User: The target is a bacterial putative pterin-4-alpha-carbinolamine dehydratase.

Target sequence: MTQLLTKTEIQEQAKVLSGWTVEESKLHITRTFKDFIQAIEFVNKLVEPAESAGHHPDIKISYNKVKITLTTHDAGGLTQADFDVAQTISQIK

Starting minibinder sequence: MFRISIEFDPEDREAFIAIYRNNYGDFDYYPLENGTFEIIISGPSFLFFRLMRILLKRLKKRRR

A model of the two together, with the target as the first chain:
């Protein structure tokens, strides 16, 4: 059973994630790249971590910008899985 | 299941459409106003990975 994080837990974990924001029970980050090719290369690097975790982000690619959104639909909000995947994504260049 | 929304440079959009037409798969795409596409992959995530790798190869060749 997947459990929602409390407001305090969300705030504490968000503190240590550079660049991510919490909004409407979702976790967001936008990465900006040199061009569209670099943006797509980054998106390709997201596949393996998402498959490993069994937890997939929503992705929006706007030219050289990639917006990543994480939430746990089954729980209706943020869970530890969202923050675990966000941490892994943050390590991808 | 990945949900991907892509806003393309005009040249890159044609490359994507060509790749989609030549790669029958488990995904749908929905053109939106302003030239963006929403891609929904209903099959295994490796199909998305394959599509993106093919797109990258074509884009790199075109810009080389």
């Amino acid at each position: 059973m997947t459990q929602l994080l409390t407001k305090t837990e969300i705030q504490e974990q968000a503190k240590v994630l550079s660049g991510w924001t919490v909004e409407e029970s979702k976790l967001h980050i936008t990465r900006t790249f040199k061009d569209f090719i670099q943006a797509i290369e980054f998106v390709n690097k997201l596949v393996e971590p998402a498959e490993s975790a069994g937890h997939h982000p929503d992705i929006k690619i706007s030219y050289n910008k990639v917006k990543i959104t994480l939430t746990t639909h089954d729980a209706g909000g943020l869970t530890q899985a969202d923050f675990d995947v966000a941490q892994t994504i943050s390590q991808i260049k | 299941m990945f949900r991907i929304s892509i806003e393309f440079d005009p040249e890159d959009r044609e490359a994507f459409i060509a790749i989609y037409r030549n790669n029958y798969g488990d995904f749908d795409y929905y053109p939106l106003e302003n030239g963006t596409f929403e891609i929904i992959i209903s099959g295994p995530s490796f199909l998305f990975f394959r599509l993106m790798r093919i797109l990258l190869k074509r884009l790199k060749k075109r810009r080389r």

Advisor: All structures and binding outcomes discussed here are computed predictions, not measurements.

User: How does the binder fare with Phe2→Trp/Ile4→Leu/Phe8→Ala?

Advisor: It outperforms the starting design in silico and becomes the incumbent, the design on which further mutations are made. On the binder's first strand, Trp2 keeps the old ring's contacts with target Val47, Ala50, His56, Pro57 and Ile59, while Leu4 reaches target Ile61 as well as Ile59. Ala8, in the following loop, still meets target Phe36. Fuller packing of a largely nonpolar patch may outweigh contacts lost along the binder's second helix, but no mutation can be credited individually.

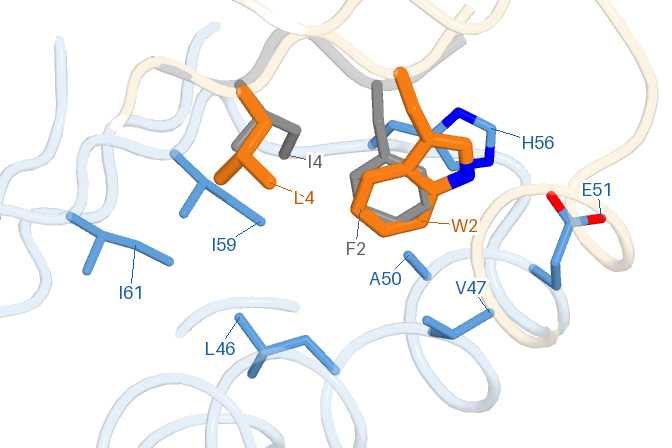
Phe2→Trp/Ile4→Leu near target Val47, His56, Ile59 and Ile61, with old side chains gray, new ones orange and target residues blue. Here and below, any dashes link polar atoms that lie close in one sampled model; the text goes by what most predictions agree on, which may be fewer bonds.

User: What about Ile6→Ser/Arg53→Ile/Arg63→Gln?

Advisor: This step is computed to be strongly unfavorable, and the binder cannot be placed reliably. In the incumbent, Ile6 rests against target Phe36 and Ile61, Arg63 forms a salt bridge with target Asp35, and Arg53 only grazes target Asn44. Losing a hydrophobic contact and a charge pair together is a plausible cause.

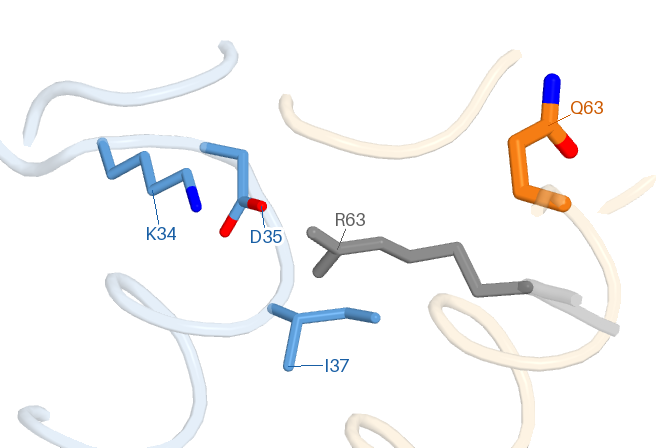
Arg63→Gln, overlaid on the earlier design's pose, near target Lys34, Asp35 and Ile37.

User: And Asp9→Pro/Arg53→Leu/Leu56→Ala?

Advisor: The variant underperforms the incumbent in silico. Pro9 adds target Phe36 to its loop contact with target Tyr63, and Leu53 settles against target Glu41. Ala56 keeps target Ile40 but trades Glu41 for Ile37. Elsewhere, binder Asp12 leaves target Phe36 and binder Phe48 leaves target Val47, suggesting that the interface shifts to a poorer fit.

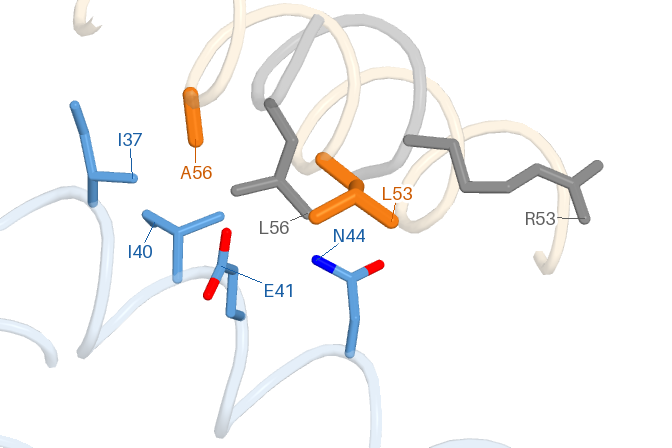
Arg53→Leu/Leu56→Ala with target Ile37, Ile40, Glu41 and Asn44.

User: What does Glu7→Ile do alone?

Advisor: It is computed to be unfavorable. Ile7 preserves the strand's backbone hydrogen bonds to target Ile61 and Tyr63 and gains contact with target Lys60, but loses glutamate's hydrogen bond to target Ser62. This fairly polar face of the target strand may suit a carboxylate better than a hydrocarbon.

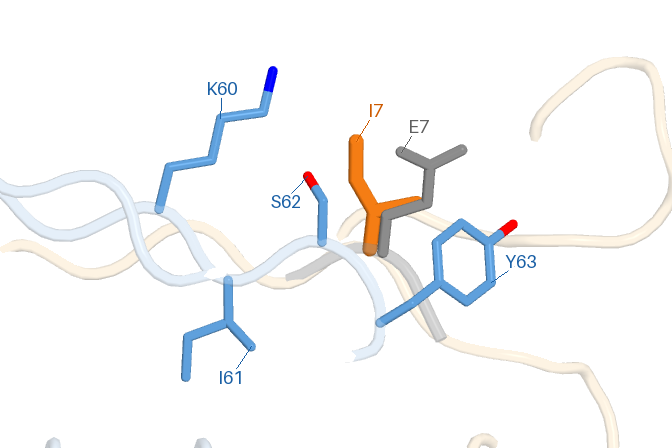
Glu7→Ile beside target Lys60, Ile61, Ser62 and Tyr63.

User: How does Ser5→Thr compare?

Advisor: It outperforms the incumbent in silico and is carried forward. Like serine, Thr5 makes backbone hydrogen bonds with target Ile59 and Ile61 and lies against target Lys60. Binder Phe16 gains contact with target Phe36, although hydrogen bonds from binder Arg3 to target Ile59 and binder Glu7 to target Ser62 drop out. Threonine branches at its beta carbon, which favors strand geometry and may steady the pairing.

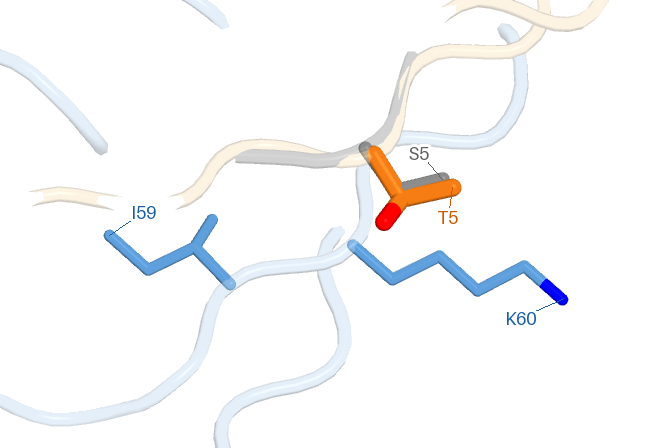
Ser5→Thr beside target Ile59 and Lys60.

User: With Thr5 in place, what comes of Glu7→Ile?

Advisor: In silico, it underperforms by a wide margin. Ile7 again keeps the backbone pairing and adds target Lys60, while binder Met52 loses target Asn44. This incumbent already lacks the hydrogen bond to target Ser62, so that bond cannot be the whole explanation. Glutamate's charge near target Lys60 may matter, though no salt bridge appears between them.

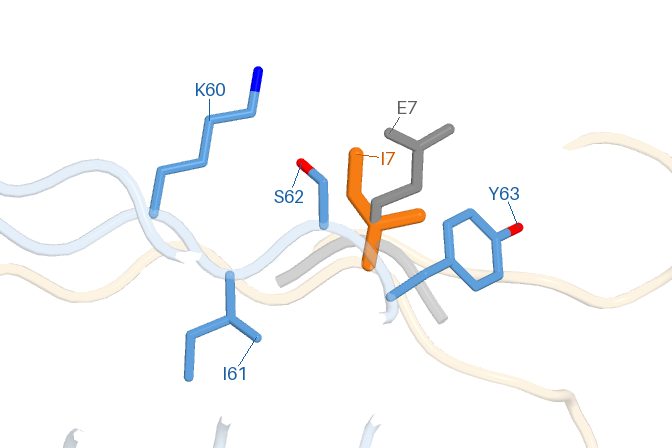
Glu7→Ile with target Lys60 through Tyr63.

User: What happens with Glu7→Ile/Leu55→Val/Lys60→Arg?

Advisor: The combination is computed to be highly unfavorable. Ile7 retains glutamate's contacts, and binder Arg60 maintains the salt bridge to target Glu41. On the second helix, the shorter Val55 scarcely reaches target Ile40, where leucine packs. That gap may contribute, but Glu7→Ile already produces a large setback alone.

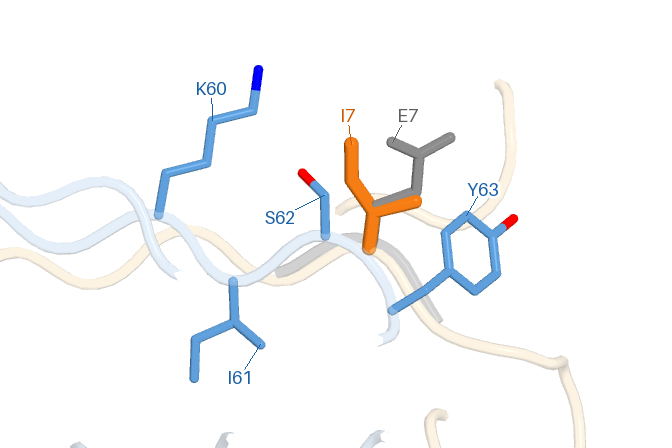
Glu7→Ile alongside target Lys60, Ser62 and Tyr63.

User: And Phe49→Arg?

Advisor: It heavily underperforms the incumbent in silico. Phe49, on the second helix, lies against target Val47 and Glu48, whereas arginine keeps only Val47 and forms no salt bridge with Glu48. Binder Met1 also loses its backbone hydrogen bond to target His56. These losses may explain the cost in this particular sequence background.

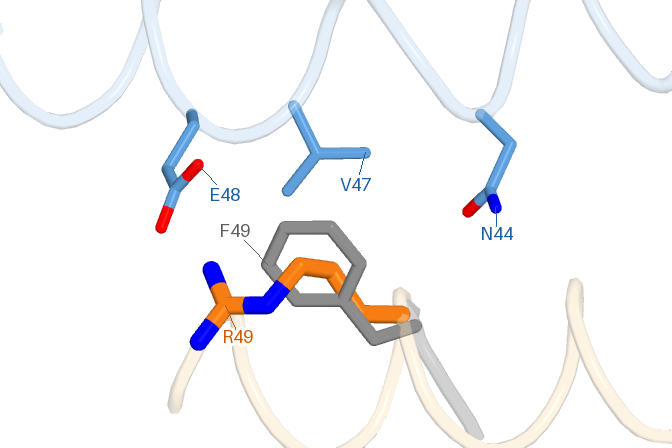
Phe49→Arg near target Asn44, Val47 and Glu48.

User: What is the result of Glu7→Ile/Tyr30→Arg/Ser45→Gly?

Advisor: This step is computed to be very unfavorable. Gly45 gives up serine's hydrogen bond to target Glu51 and may loosen the second helix. Position 30, on the binder's second strand, has no lasting target contact either way. Ile7 keeps its backbone bonds, but its own penalty makes the other mutations hard to judge.

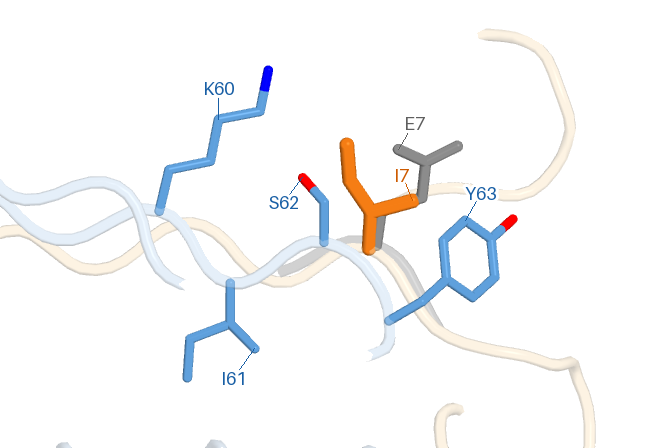
Glu7→Ile next to target Ile61, Ser62 and Tyr63.

User: How about Lys61→Arg?

Advisor: The mutation underperforms in silico. Neither side chain makes a consistent target contact from this spot on the binder's second helix, so the contacts do not explain the result.

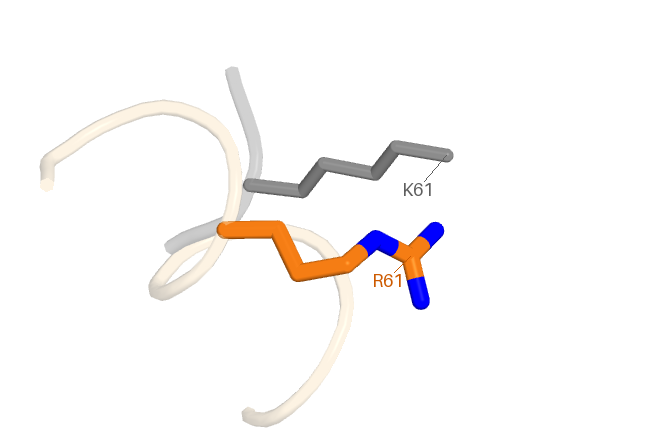
Lys61→Arg, with no target residue near enough to draw.

User: What does Ile6→Val/Glu7→Ile/Leu51→Phe give?

Advisor: It is computed to be unfavorable. Val6 still meets target Phe36 and Ile61, Ile7 holds the strand pairing, and position 51 stays off the interface. Binder Met52 gains target Ile40 and Val43. The setback is smaller than with Glu7→Ile alone on this incumbent, so the accompanying mutations may partly compensate.

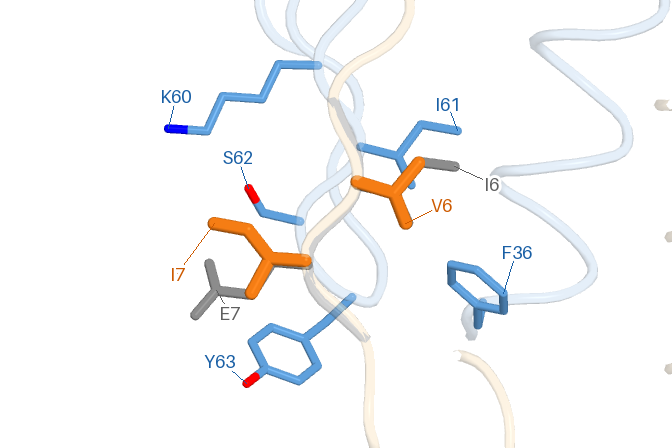
Ile6→Val/Glu7→Ile near target Phe36, Ile61, Ser62 and Tyr63.

User: And Met1→Gly/Thr5→Met/Glu7→Thr?

Advisor: This variant underperforms sharply in silico. Gly1 loses the backbone hydrogen bond to target His56, and Thr7 no longer rests on target Ser62. Met5 retains threonine's contacts but lacks its beta branching. Any of these could contribute, even though backbone pairing at positions 5 and 7 survives.

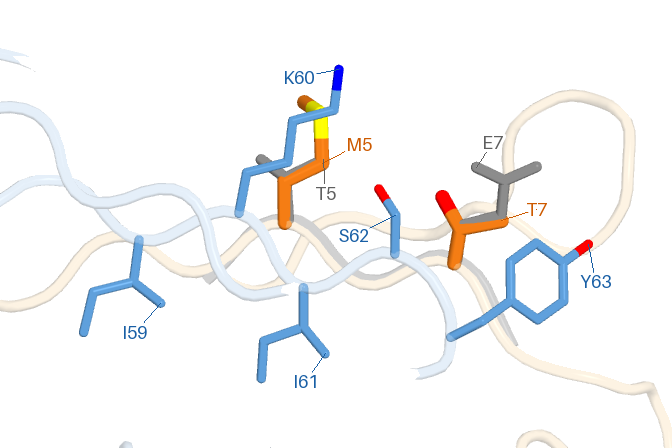
Thr5→Met/Glu7→Thr along target Ile59 through Tyr63.

User: Where does Glu7→Ile/Asp9→Lys/Ser45→Gly land?

Advisor: Against the incumbent, it is computed to be unfavorable. Ile7 adds target Lys60, and Lys9 lies on target Tyr63 as aspartate does. Gly45 forfeits the hydrogen bond to target Glu51, and binder Ala8 loses target Phe36. New contacts, including binder Thr36 with target Tyr63, may soften those losses.

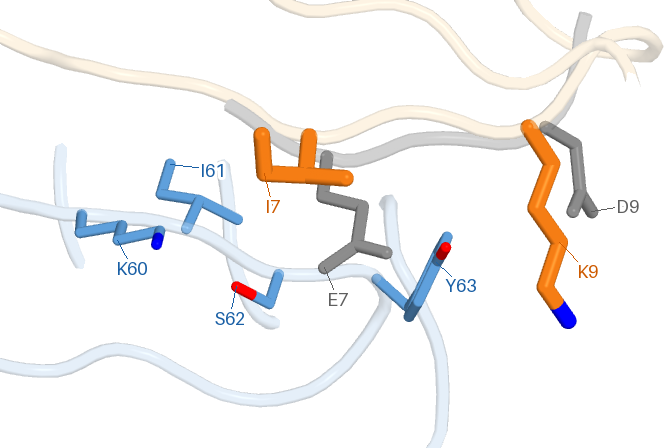
Glu7→Ile/Asp9→Lys near target Lys60, Ser62 and Tyr63.

User: What about Ile6→Val/Phe49→Arg/Lys60→Arg?

Advisor: This step is computed to be favorable, and all three mutations join the incumbent. Val6 keeps target Phe36 but releases Ile61, Arg49 only brushes target Asn44, Val47 and Glu48, and Arg60 keeps the salt bridge to target Glu41 while leaving Ile37. Meanwhile, binder Leu4 gains target Ile61 and binder Met52 gains target Val43.

That repacking may help, but the contacts offer no clear explanation. Each mutation appears earlier in a losing variant, Phe49→Arg by itself, so their effects seem to depend on one another.

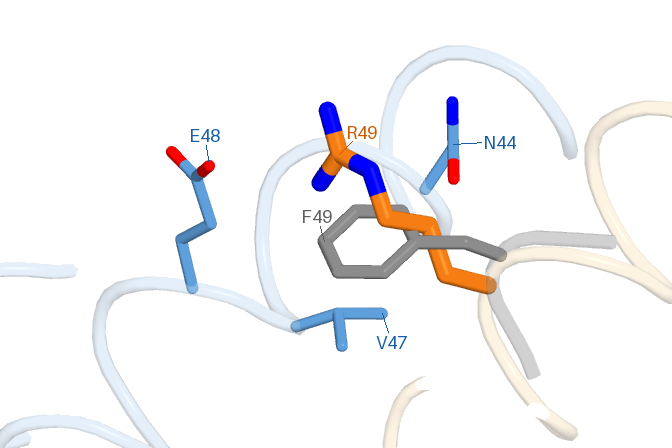
Phe49→Arg with target Asn44, Val47 and Glu48.

User: How does Thr5→Gly/Arg49→Asn/Leu55→Val fare?

Advisor: It underperforms the new incumbent substantially in silico. Gly5 keeps its backbone bonds but has no side chain to lay against target Lys60, and Val55 loses target Ile40. Asn49 does reach target Val47. A floppier strand and thinner helix packing are plausible causes.

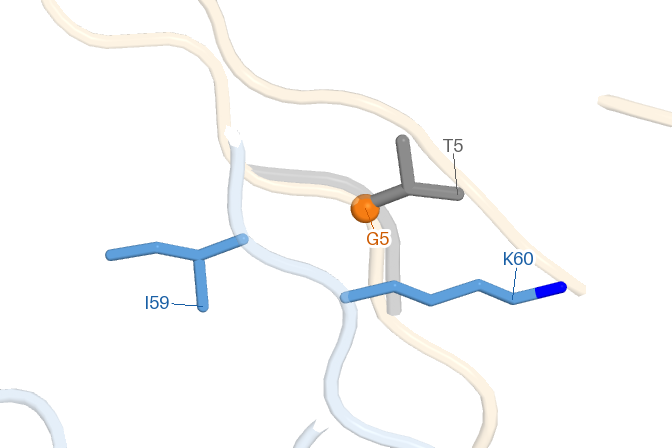
Thr5→Gly beside target Ile59 and Lys60.

User: And Glu7→Lys/Phe16→Ala/Leu56→Ile?

Advisor: Together they are computed to be strongly unfavorable. Lys7 loses target Ser62 and brings positive charge near target Lys60. Ala16, on the first helix, no longer reaches target Phe36, while Ile56 preserves contact with target Ile40 and Glu41. The charge reversal and the missing ring are both reasonable suspects.

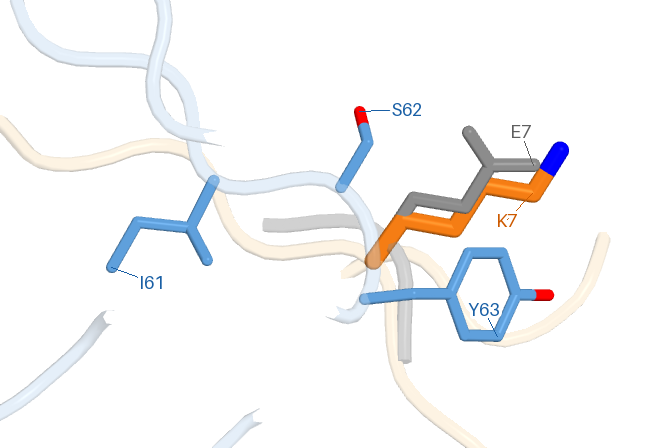
Glu7→Lys near target Ile61, Ser62 and Tyr63.

User: What follows from Arg3→Tyr/Glu7→Phe/Ala8→Lys?

Advisor: In silico, the variant underperforms severely, with no dependable bound arrangement to inspect. In the incumbent, Arg3 and Glu7 pair with the target strand through their backbones, and Ala8 touches target Phe36. Bulky rings on the strand or a charge beside that phenylalanine might disrupt docking.

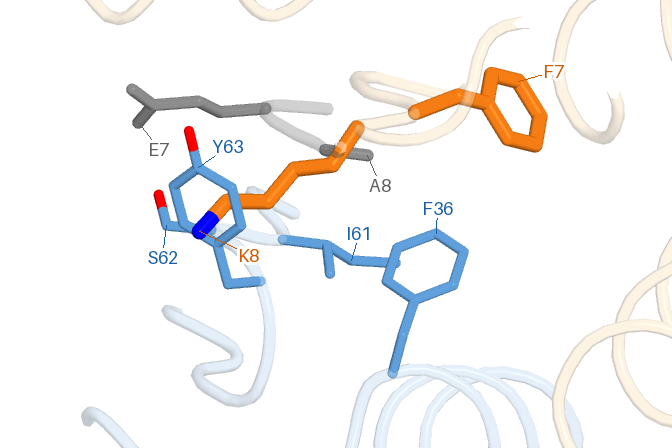
Glu7→Phe/Ala8→Lys, overlaid on the earlier design's pose, near target Phe36, Ser62 and Tyr63.

User: What does Arg3→Ile/Thr5→Tyr/Arg53→Leu do?

Advisor: It is computed to be highly unfavorable. Ile3 loses the backbone hydrogen bond to target Ile59, Tyr5 keeps threonine's contacts, and position 53 still only skims target Asn44. The Ser5→Thr step loses that same bond yet comes out ahead, so the contacts leave this result largely unexplained.

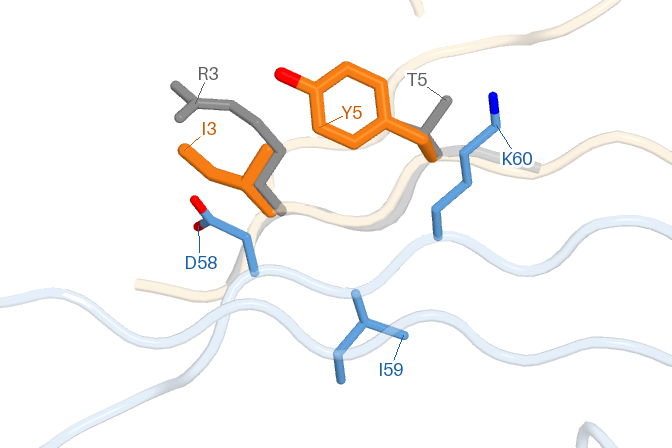
Arg3→Ile/Thr5→Tyr beside target Asp58, Ile59 and Lys60.

User: Which design is best overall?

Advisor: The incumbent carrying Phe2→Trp/Ile4→Leu/Ser5→Thr/Ile6→Val/Phe8→Ala/Phe49→Arg/Lys60→Arg, which far outperforms the starting design in silico and has a confidently predicted interface.

Its sequence: MWRLTVEADPEDREAFIAIYRNNYGDFDYYPLENGTFEIIISGPSFLFRRLMRILLKRLRKRRR

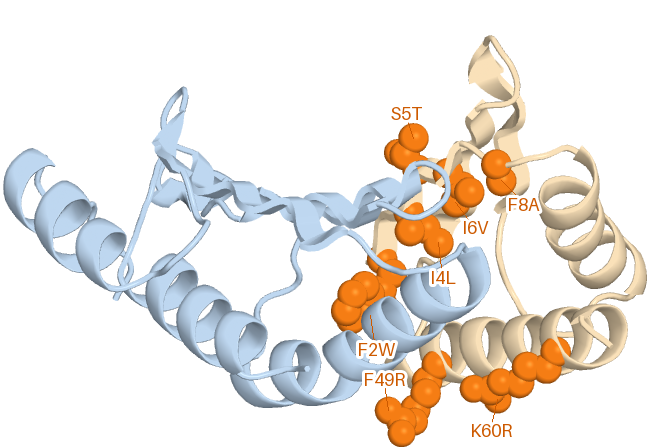
The whole final complex, with the target pale blue, the binder pale orange and side chains that differ from the start as orange spheres.

User: What does this target want from a binder?

Advisor: The predictions favor a binder strand whose positions 3, 5 and 7 pair through the backbone with target Ile59, Ile61 and Tyr63. Single mutations support threonine over serine at 5 and glutamate over isoleucine at 7. Between and beside these, nonpolar side chains are favored: an aromatic ring at 2 near target Val47 and His56, and aliphatic groups at 4 and 6. Binder Val6, Ala8 and Phe16 gather around target Phe36.

On the second helix, the favored design lays hydrophobic Phe48, Met52, Leu55, Leu56 and Leu59 along the target helix from Phe36 to Val47. Polar contacts flank them: binder Ser45 hydrogen bonds with target Glu51 and His56, while binder Arg60 and Arg63 form salt bridges with target Glu41 and Asp35, respectively.

The predictions disfavor every variant that replaces binder Glu7. They also argue against glycine at 5 or 45, serine at 6, and smaller side chains at 16, 55 or 56, though that evidence comes only from combined mutations. Binder Arg49 is disfavored alone and accepted alongside Val6 and Arg60, so it is best treated as part of that set.